# Fitting a nanobody to an EthD family reductase

The surface this nanobody covers on its target, an EthD family reductase, combines short stretches of helix with an exposed loop. It offers hydrophobic side chains, acidic groups and backbone atoms available for hydrogen bonding. All structures and outcomes here are computed predictions, not measurements.

Target sequence: MSKSMLLVLTNPVPGKEAEFEAWYEQQHVPEVLDIPGYVAASRWKKSHLVWPSGRPSVDQSRAALYTVEGDLEEAINALTSRVADGTIVLPDCIDIESIGITPYEFISDTE

Starting nanobody: EVQLVESGGGLVQPGGSLRLSCTTSTSNFWLYSMGWYRQAPGKQRELVASISAPGDTNYADSMKGRFTISRDNARNTVFLEMNNLTTEDTAVYYCNAGFRLYSGKELDYWGQGTQVTVSS

A model of the two together, with the target as the first chain:
Amino acid sequence: MSKSMLLVLTNPVPGKEAEFEAWYEQQHVPEVLDIPGYVAASRWKKSHLVWPSGRPSVDQSRAALYTVEGDLEEAINALTSRVADGTIVLPDCIDIESIGITPYEFISDTE
Amino acid sequence: EVQLVESGGGLVQPGGSLRLSCTTSTSNFWLYSMGWYRQAPGKQRELVASISAPGDTNYADSMKGRFTISRDNARNTVFLEMNNLTTEDTAVYYCNAGFRLYSGKELDYWGQGTQVTVSS
């Protein structure tokens, strides 16, 4: 069984952080987990701490990691189709232009 | 904030063909519905063709069979292939990017347009 991860980096619109957190947790994550293949999710907030020697940093303050089982291309198409046809609707509390989504394929677990 | 740049317009003889391109500045092109509109002198802007984010197309009745809209998500580009052109197709053609928010509010972005002239 293939295993993949979808890393979704996002920003709330400034001043709408509370709305963003409520929407993401109460509506968006459940909607994504209803898609065949999306089996788990975790959400992360960017730390205020800066890596001492690193220069590059992502611009987004939020991350969602979705575990995907099965065909990754089908899972990607299923998500994008639901956004496009209005089954999953994005609110005005998310900054559309800074959304970054990167699929990753499994290599190994440690412990 | 989203910028749209059209290209590919020009002068063509009746019966000829042109391919218009529109490149967008968004990093999330996959979210947008794209469209081509046109405006002839003294007329209102009218829809020519649209293509939704997943690729579903819609054409104005008078354009069916002659025009084809397509999109290349990897290059953030939408195309309009125009065939069998007539003088009535002479207009400025505008690229549009649209996105509907949950509230029902629509975000619309427009290019500056490209001139298509069909003349012998």

Numbering runs sequentially along each chain, not by an antibody scheme, and residues belong to the binder unless marked as the target's. Of the three binding loops, CDR1 initially meets target T80, V83 and the stretch around E97, CDR2 rests against target A84, and CDR3 follows the target loop from V89 to D92. Each design makes replacements in the parent sequence, the best one so far.

## Across the three binding loops

Problem: What does N28Y/L31H/P54L, in CDR1 and CDR2, do to the starting nanobody?

Solution: Predicted affinity is far lower, and the start remains the parent. No reliable pose emerges, so the new contacts are unknown. N28 had hydrogen-bonded to the backbone of target I96 and I99, which a bulky tyrosine may be unable to do, but any of the replacements could contribute.

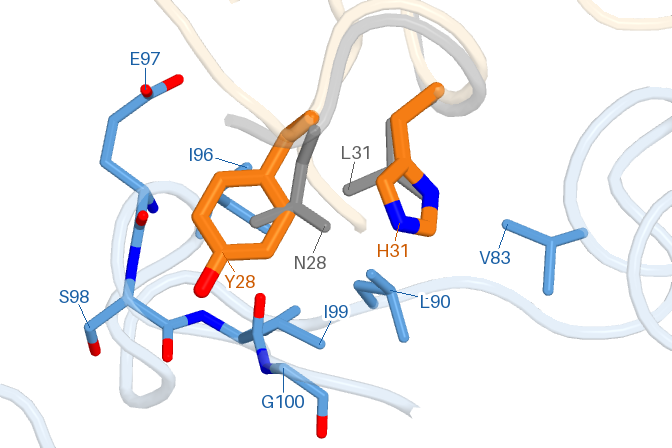
N28Y and L31H are laid onto the parent's pose near target V83, I96 and I99, with old side chains gray, new ones orange and target residues blue. The close-ups each come from a single predicted structure, whose polar contacts are dashed; the discussion ignores those that don't recur across predictions.

Problem: How does A53P/Y102K/K105R, in CDR2 and CDR3, fare?

Solution: It is predicted to bind far more tightly and becomes the parent sequence. R105 forms a salt bridge with target D92, where lysine had no steady partner. K102 keeps tyrosine's contacts, including a backbone-to-backbone hydrogen bond with target L90, and adds a bond to target Q27. P53, like alanine, rests against target A84, and L101 gains contact with target I96. The new polar pairings plausibly help, though neither is tested alone.

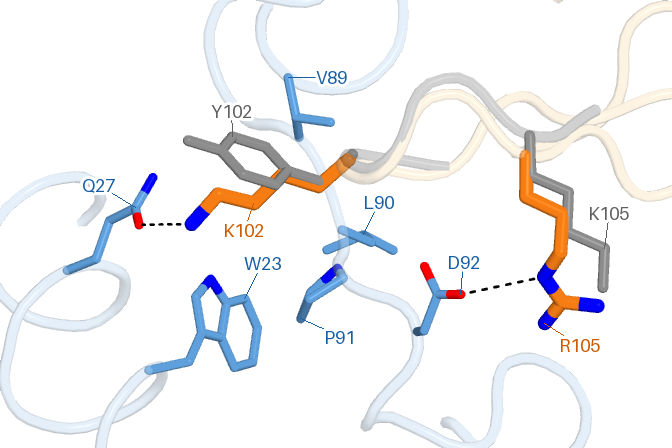
Y102K and K105R are shown with target Q27, L90 and D92.

Problem: What follows from P54A/K102L, in the same loops?

Solution: Predicted affinity is about the same, so the parent stays. A54 only grazes target A84, which proline had pressed against. L102 loses the bond to target Q27 but holds the target loop as before, suggesting that this bond is dispensable.

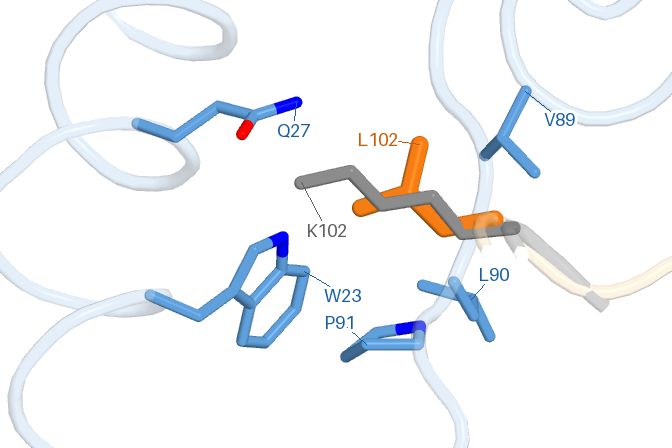
K102L is shown with target Q27, V89 and P91.

Problem: What if P54A is paired with a CDR3 replacement as P54A/G98V?

Solution: This design comes out ahead in the prediction, and both replacements are carried forward. A54 again has little contact with target A84, and neither glycine nor valine at 98 steadily touches the target. L107 gains contact with target I96, perhaps through a change in loop shape, but the contacts offer no clear explanation.

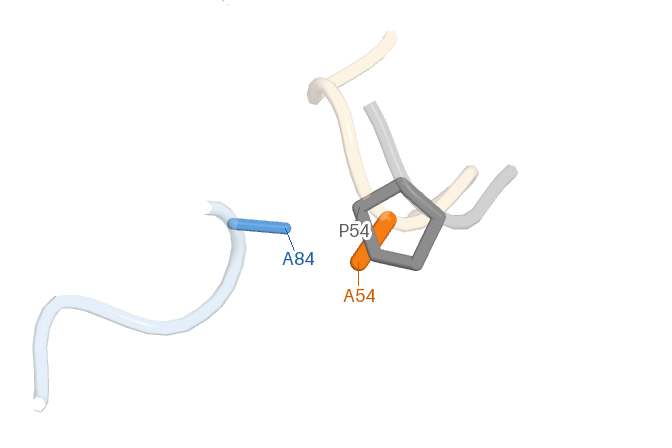
P54A is shown beside target A84.

Problem: What happens when F29L/F99M removes aromatic rings from CDR1 and CDR3?

Solution: The result is a better predicted binder and the new parent. Position 29 has no steady target contact before or after. M99 keeps phenylalanine's contact with target I96 but not target L90, and some contacts elsewhere disappear. These losses leave the gain unexplained.

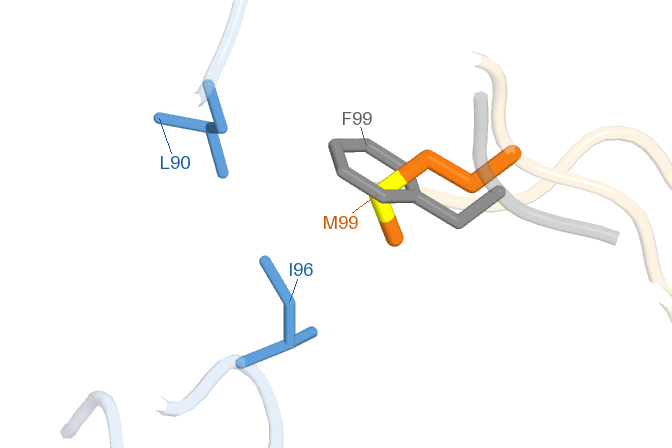
F99M is shown with target L90 and I96.

Problem: How does S27R/P53A/L107F, with a replacement in each loop, compare?

Solution: It is predicted to bind more weakly and is dropped. The backbone of R27 bonds to target E97, which serine only brushed. Position 53 still meets target A84, position 107 still skims target I96, and K102 trades target P91 for V89. None of this clearly accounts for the decline.

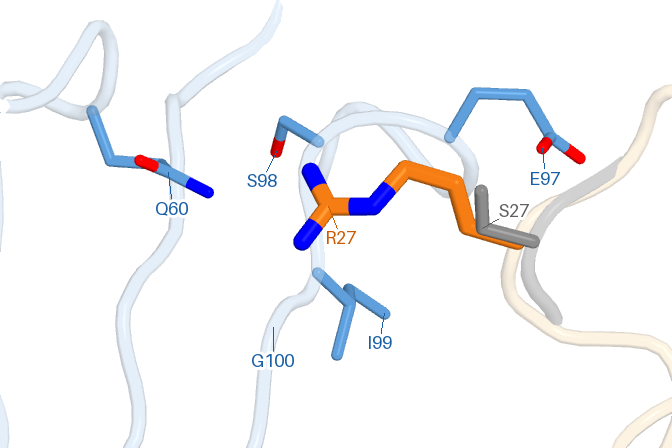
S27R is shown with target Q60, E97 and I99.

## The target loop and its hydrophobic neighbors

Problem: What comes of placing tryptophans in CDR3 with L101W/S103W?

Solution: The design falls far behind in the prediction and is not kept. W101 extends leucine's contact with target D92 to target P91 and I96. W103 lies against target P91 but gives up serine's hydrogen bond to target D92, and K102 loses its backbone bond to target L90. The large rings may push CDR3 out of alignment.

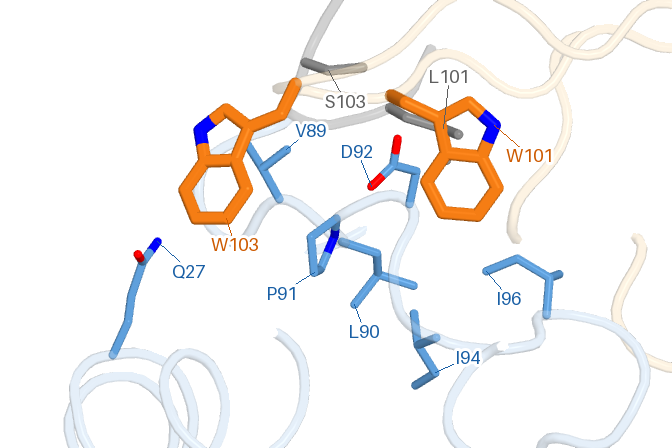
L101W and S103W are shown with target P91, D92 and I96.

Problem: Does L31F/P53R, in CDR1 and CDR2, change the prediction?

Solution: Predicted affinity is essentially level, and the parent is retained. Where leucine met target L90, F31 also reaches target V83, I96 and I99. R53 stays against target A84 and adds hydrogen bonds to the backbone of target V83 and A84. More contacts need not mean a better predicted binder.

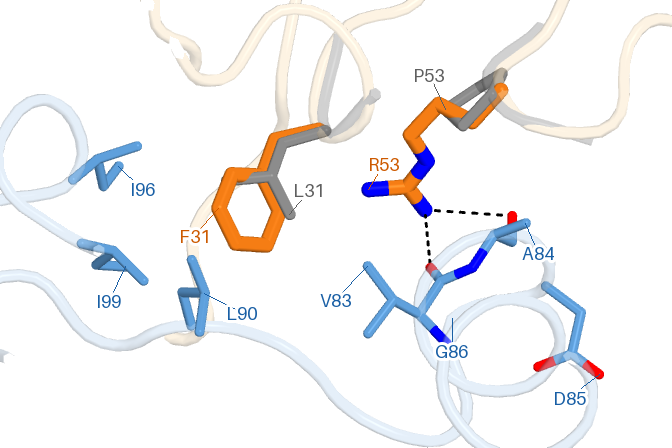
L31F and P53R are shown with target V83, A84, L90 and I96.

Problem: What is the effect of Y32H/L101R, in CDR1 and CDR3?

Solution: The pair is expected to reduce affinity greatly, so the parent stands. R101 adds a salt bridge with target D92 and hydrogen bonds to the nearby target backbone. However, H32 loses tyrosine's bond to target E97, as does the unchanged T26. Disrupting that polar cluster may outweigh whatever arginine offers.

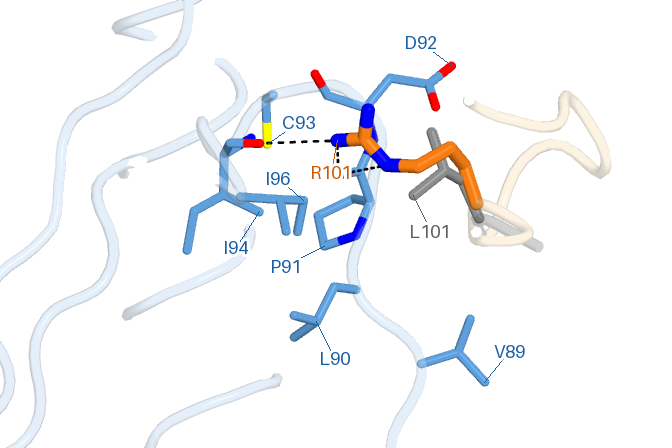
L101R is shown with target P91, D92 and I94.

Problem: Where does Y32F/P53S/K102Y, spanning all three loops, land?

Solution: It is a much poorer predicted binder and is discarded. Its position on the target is uncertain. Phenylalanine lacks the hydroxyl with which Y32 bonds to target E97, a plausible cause since the starting nanobody accommodated Y102. A cost from P53S cannot be excluded.

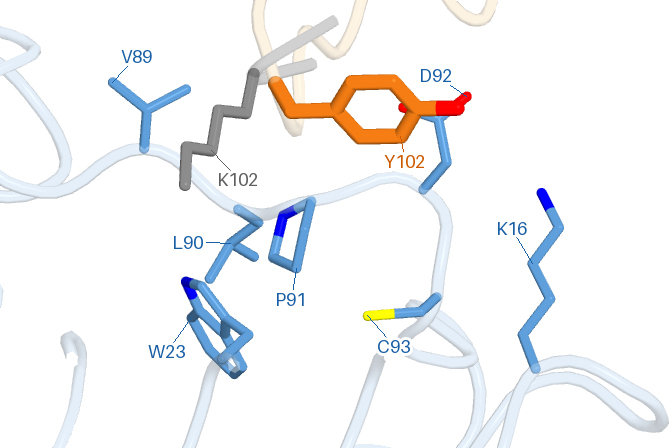
K102Y is laid onto the parent's pose near target W23, V89 and P91.

Problem: How do the charges introduced into CDR1 and CDR3 by N28D/L101K play out?

Solution: Predicted affinity is much lower, and the parent is unchanged. There is no dependable pose to inspect. Aspartate cannot donate hydrogen bonds as asparagine does, which may matter at the backbone of target I96 and I99. Replacing the leucine beside target D92 may also hurt.

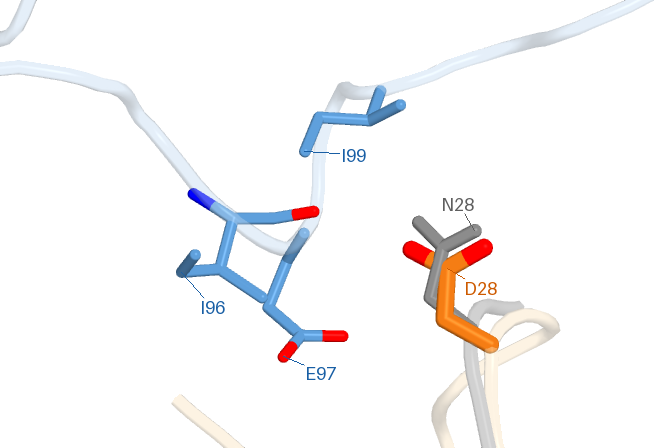
N28D is laid onto the parent's pose near target I96, E97 and I99.

Problem: What does T26N/L31D/P53V do in CDR1 and CDR2?

Solution: It comes out far behind in the prediction and is dropped, with no trustworthy placement. In the parent, T26 bonds to target E97, L31 meets target L90 and P53 meets target A84. Burying aspartate among hydrophobic residues could be costly, although its effect is not isolated.

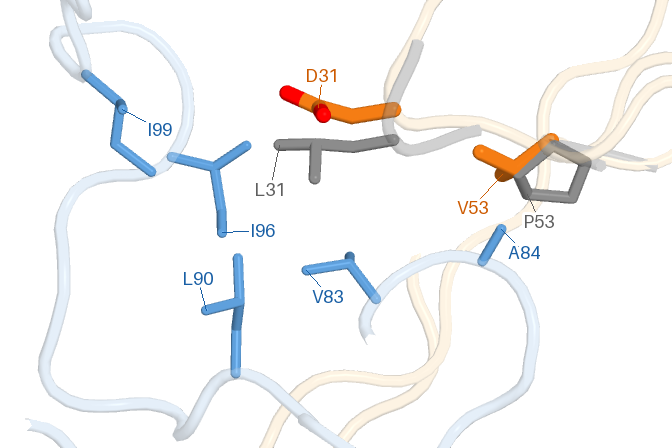
L31D and P53V are laid onto the parent's pose near target A84, L90 and I96.

Problem: What if A54W/L101G enlarges a CDR2 side chain and removes one from CDR3?

Solution: The design is predicted to bind far more weakly and is set aside. W54 reaches target T80 and S81, whereas alanine grazed target A84, and G101 loses touch with target D92. The nanobody shifts, and K102 loses its bonds to target Q27 and L90. Added bulk, a looser CDR3 or both could drive the movement.

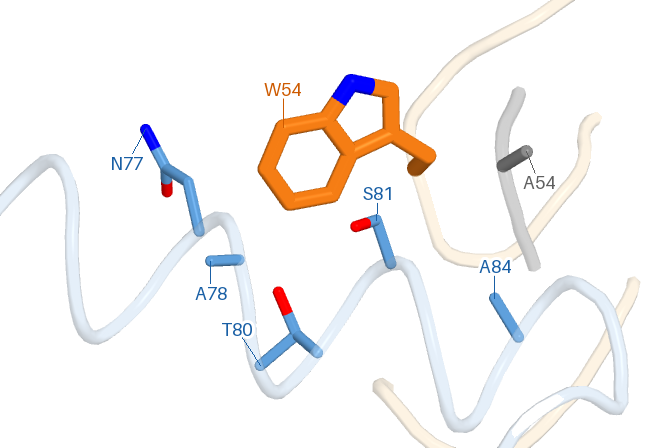
A54W is shown with target T80, S81 and A84.

Problem: How does M99W/S103G, entirely within CDR3, compare?

Solution: Predicted affinity drops sharply, so the parent stays. W99 adds target L90 to methionine's contact with target I96. Yet G103 loses the bond to target D92, and the backbone bond between K102 and target L90 disappears. Extra hydrophobic contact apparently does not compensate.

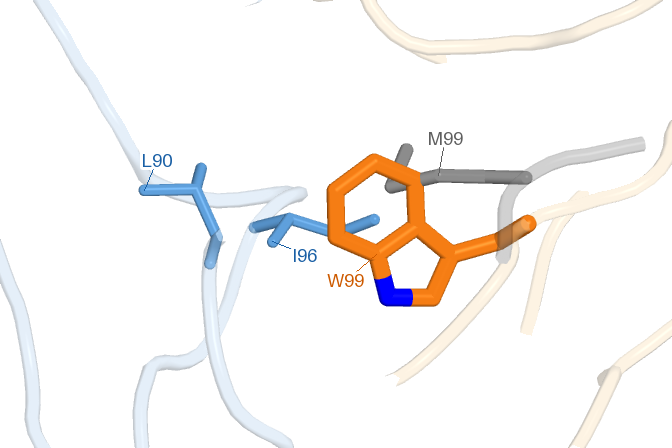
M99W is shown with target L90 and I96.

## Around target I96 and E97

Problem: What follows from enlarging CDR1 side chains with N28Q/Y32W?

Solution: This is a far poorer predicted binder and is not kept. Q28 retains the hydrogen bond to the backbone of target I99 but not target I96. W32 loses the bond to target E97, although S27 gains bonds there. The site seems sensitive to side-chain geometry even when the chemistry is similar.

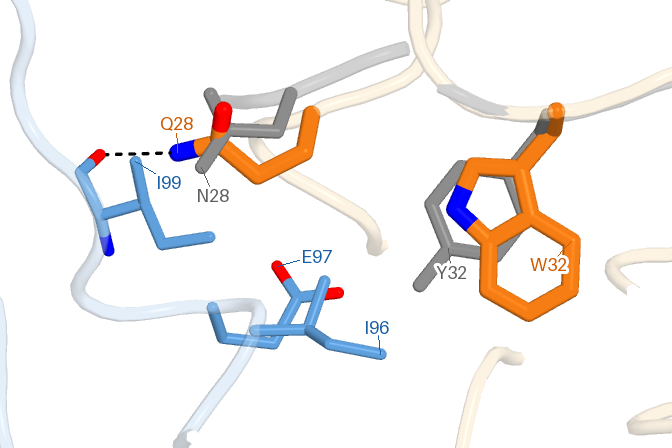
N28Q and Y32W are shown with target I96, E97 and I99.

Problem: How does S27I/R105K, in CDR1 and CDR3, fare?

Solution: It is expected to reduce affinity, and the parent is retained. I27, like serine, makes only glancing contact. K105 keeps the positive charge but loses the salt bridge with target D92, suggesting that arginine's longer reach and broader charged group suit this spot.

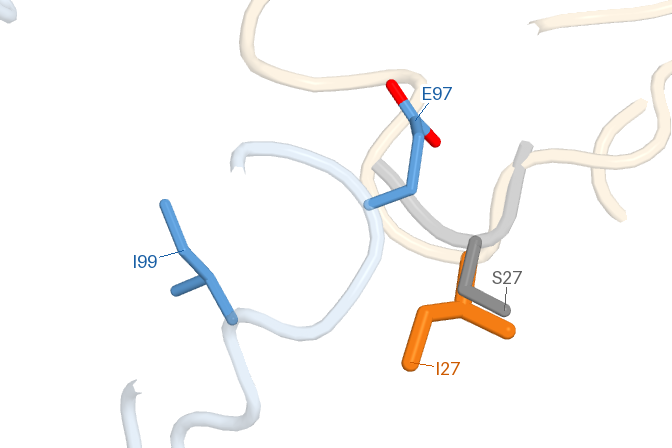
S27I is shown with target E97 and I99.

Problem: What do the aromatic replacements N28Y/L107F do in CDR1 and CDR3?

Solution: Predicted affinity is far lower, and the design is dropped without a reliable pose. An earlier design containing L107F still had a defined pose, so suspicion falls mainly on losing N28 and its bonds to the target backbone.

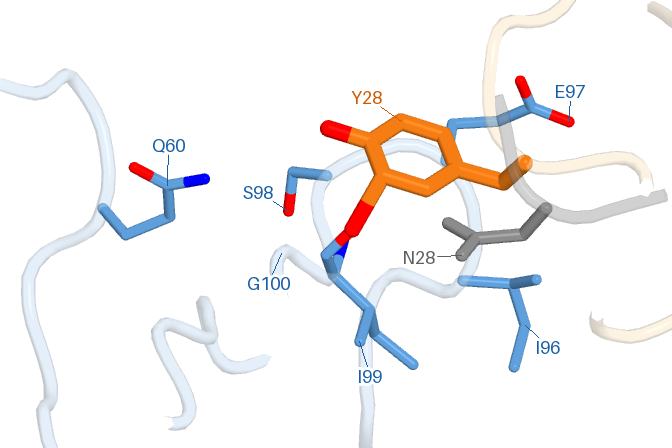
N28Y is laid onto the parent's pose near target I96, E97 and I99.

Problem: What results from L31A/A54V/L107R, across the three loops?

Solution: It is predicted to bind much more weakly, leaving the parent in place. A31 loses leucine's contact with target L90. V54 settles against target S81 and A84, and R107 against target I96, where their predecessors made only light contact. A gap at 31 or a charge beside hydrophobic surface could be responsible.

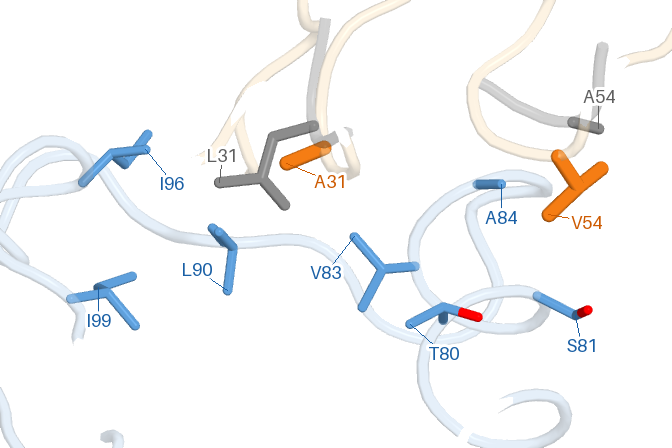
A54V and L31A are shown with target S81, A84 and L90.

## The whole interface

The best design overall carries F29L/A53P/P54A/G98V/F99M/Y102K/K105R. It is predicted to bind far more tightly than the start, with a confidently modelled interface.

Final sequence: EVQLVESGGGLVQPGGSLRLSCTTSTSNLWLYSMGWYRQAPGKQRELVASISPAGDTNYADSMKGRFTISRDNARNTVFLEMNNLTTEDTAVYYCNAVMRLKSGRELDYWGQGTQVTVSS

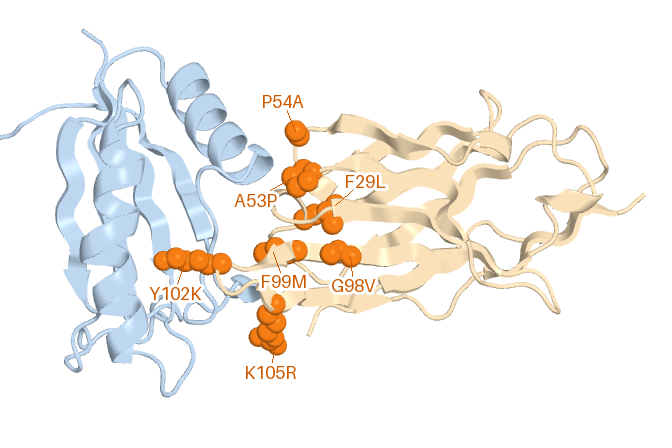
The final complex shows the target in pale blue and the binder in pale orange, with side chains that differ from the start as orange spheres.

In CDR1, the predictions favor precisely placed polar groups: hydroxyls at T26 and Y32 for target E97, and the short amide of N28 for the backbone of target I96 and I99. Beside them, W30, which is never varied, covers target T80 and V83, while position 31 appears to need a sizeable hydrophobic side chain such as leucine or phenylalanine.

In CDR3, they favor surrounding target D92 with leucine at 101, serine at 103 and arginine at 105, with M99 against target I96. At 102, the backbone bond to target L90 seems more important than the side-chain bond to target Q27. In CDR2, position 53 can meet target A84 with varied side chains.

Because the replacements come in groups, these preferences are inferences. The predictions argue against replacing N28, Y32 or L101, putting a small or polar residue at 31, and using glycine or tryptophan at 103. Above all, they favor preserving the hydrogen bonds to target L90, D92 and the stretch around E97 over adding contacts at their expense.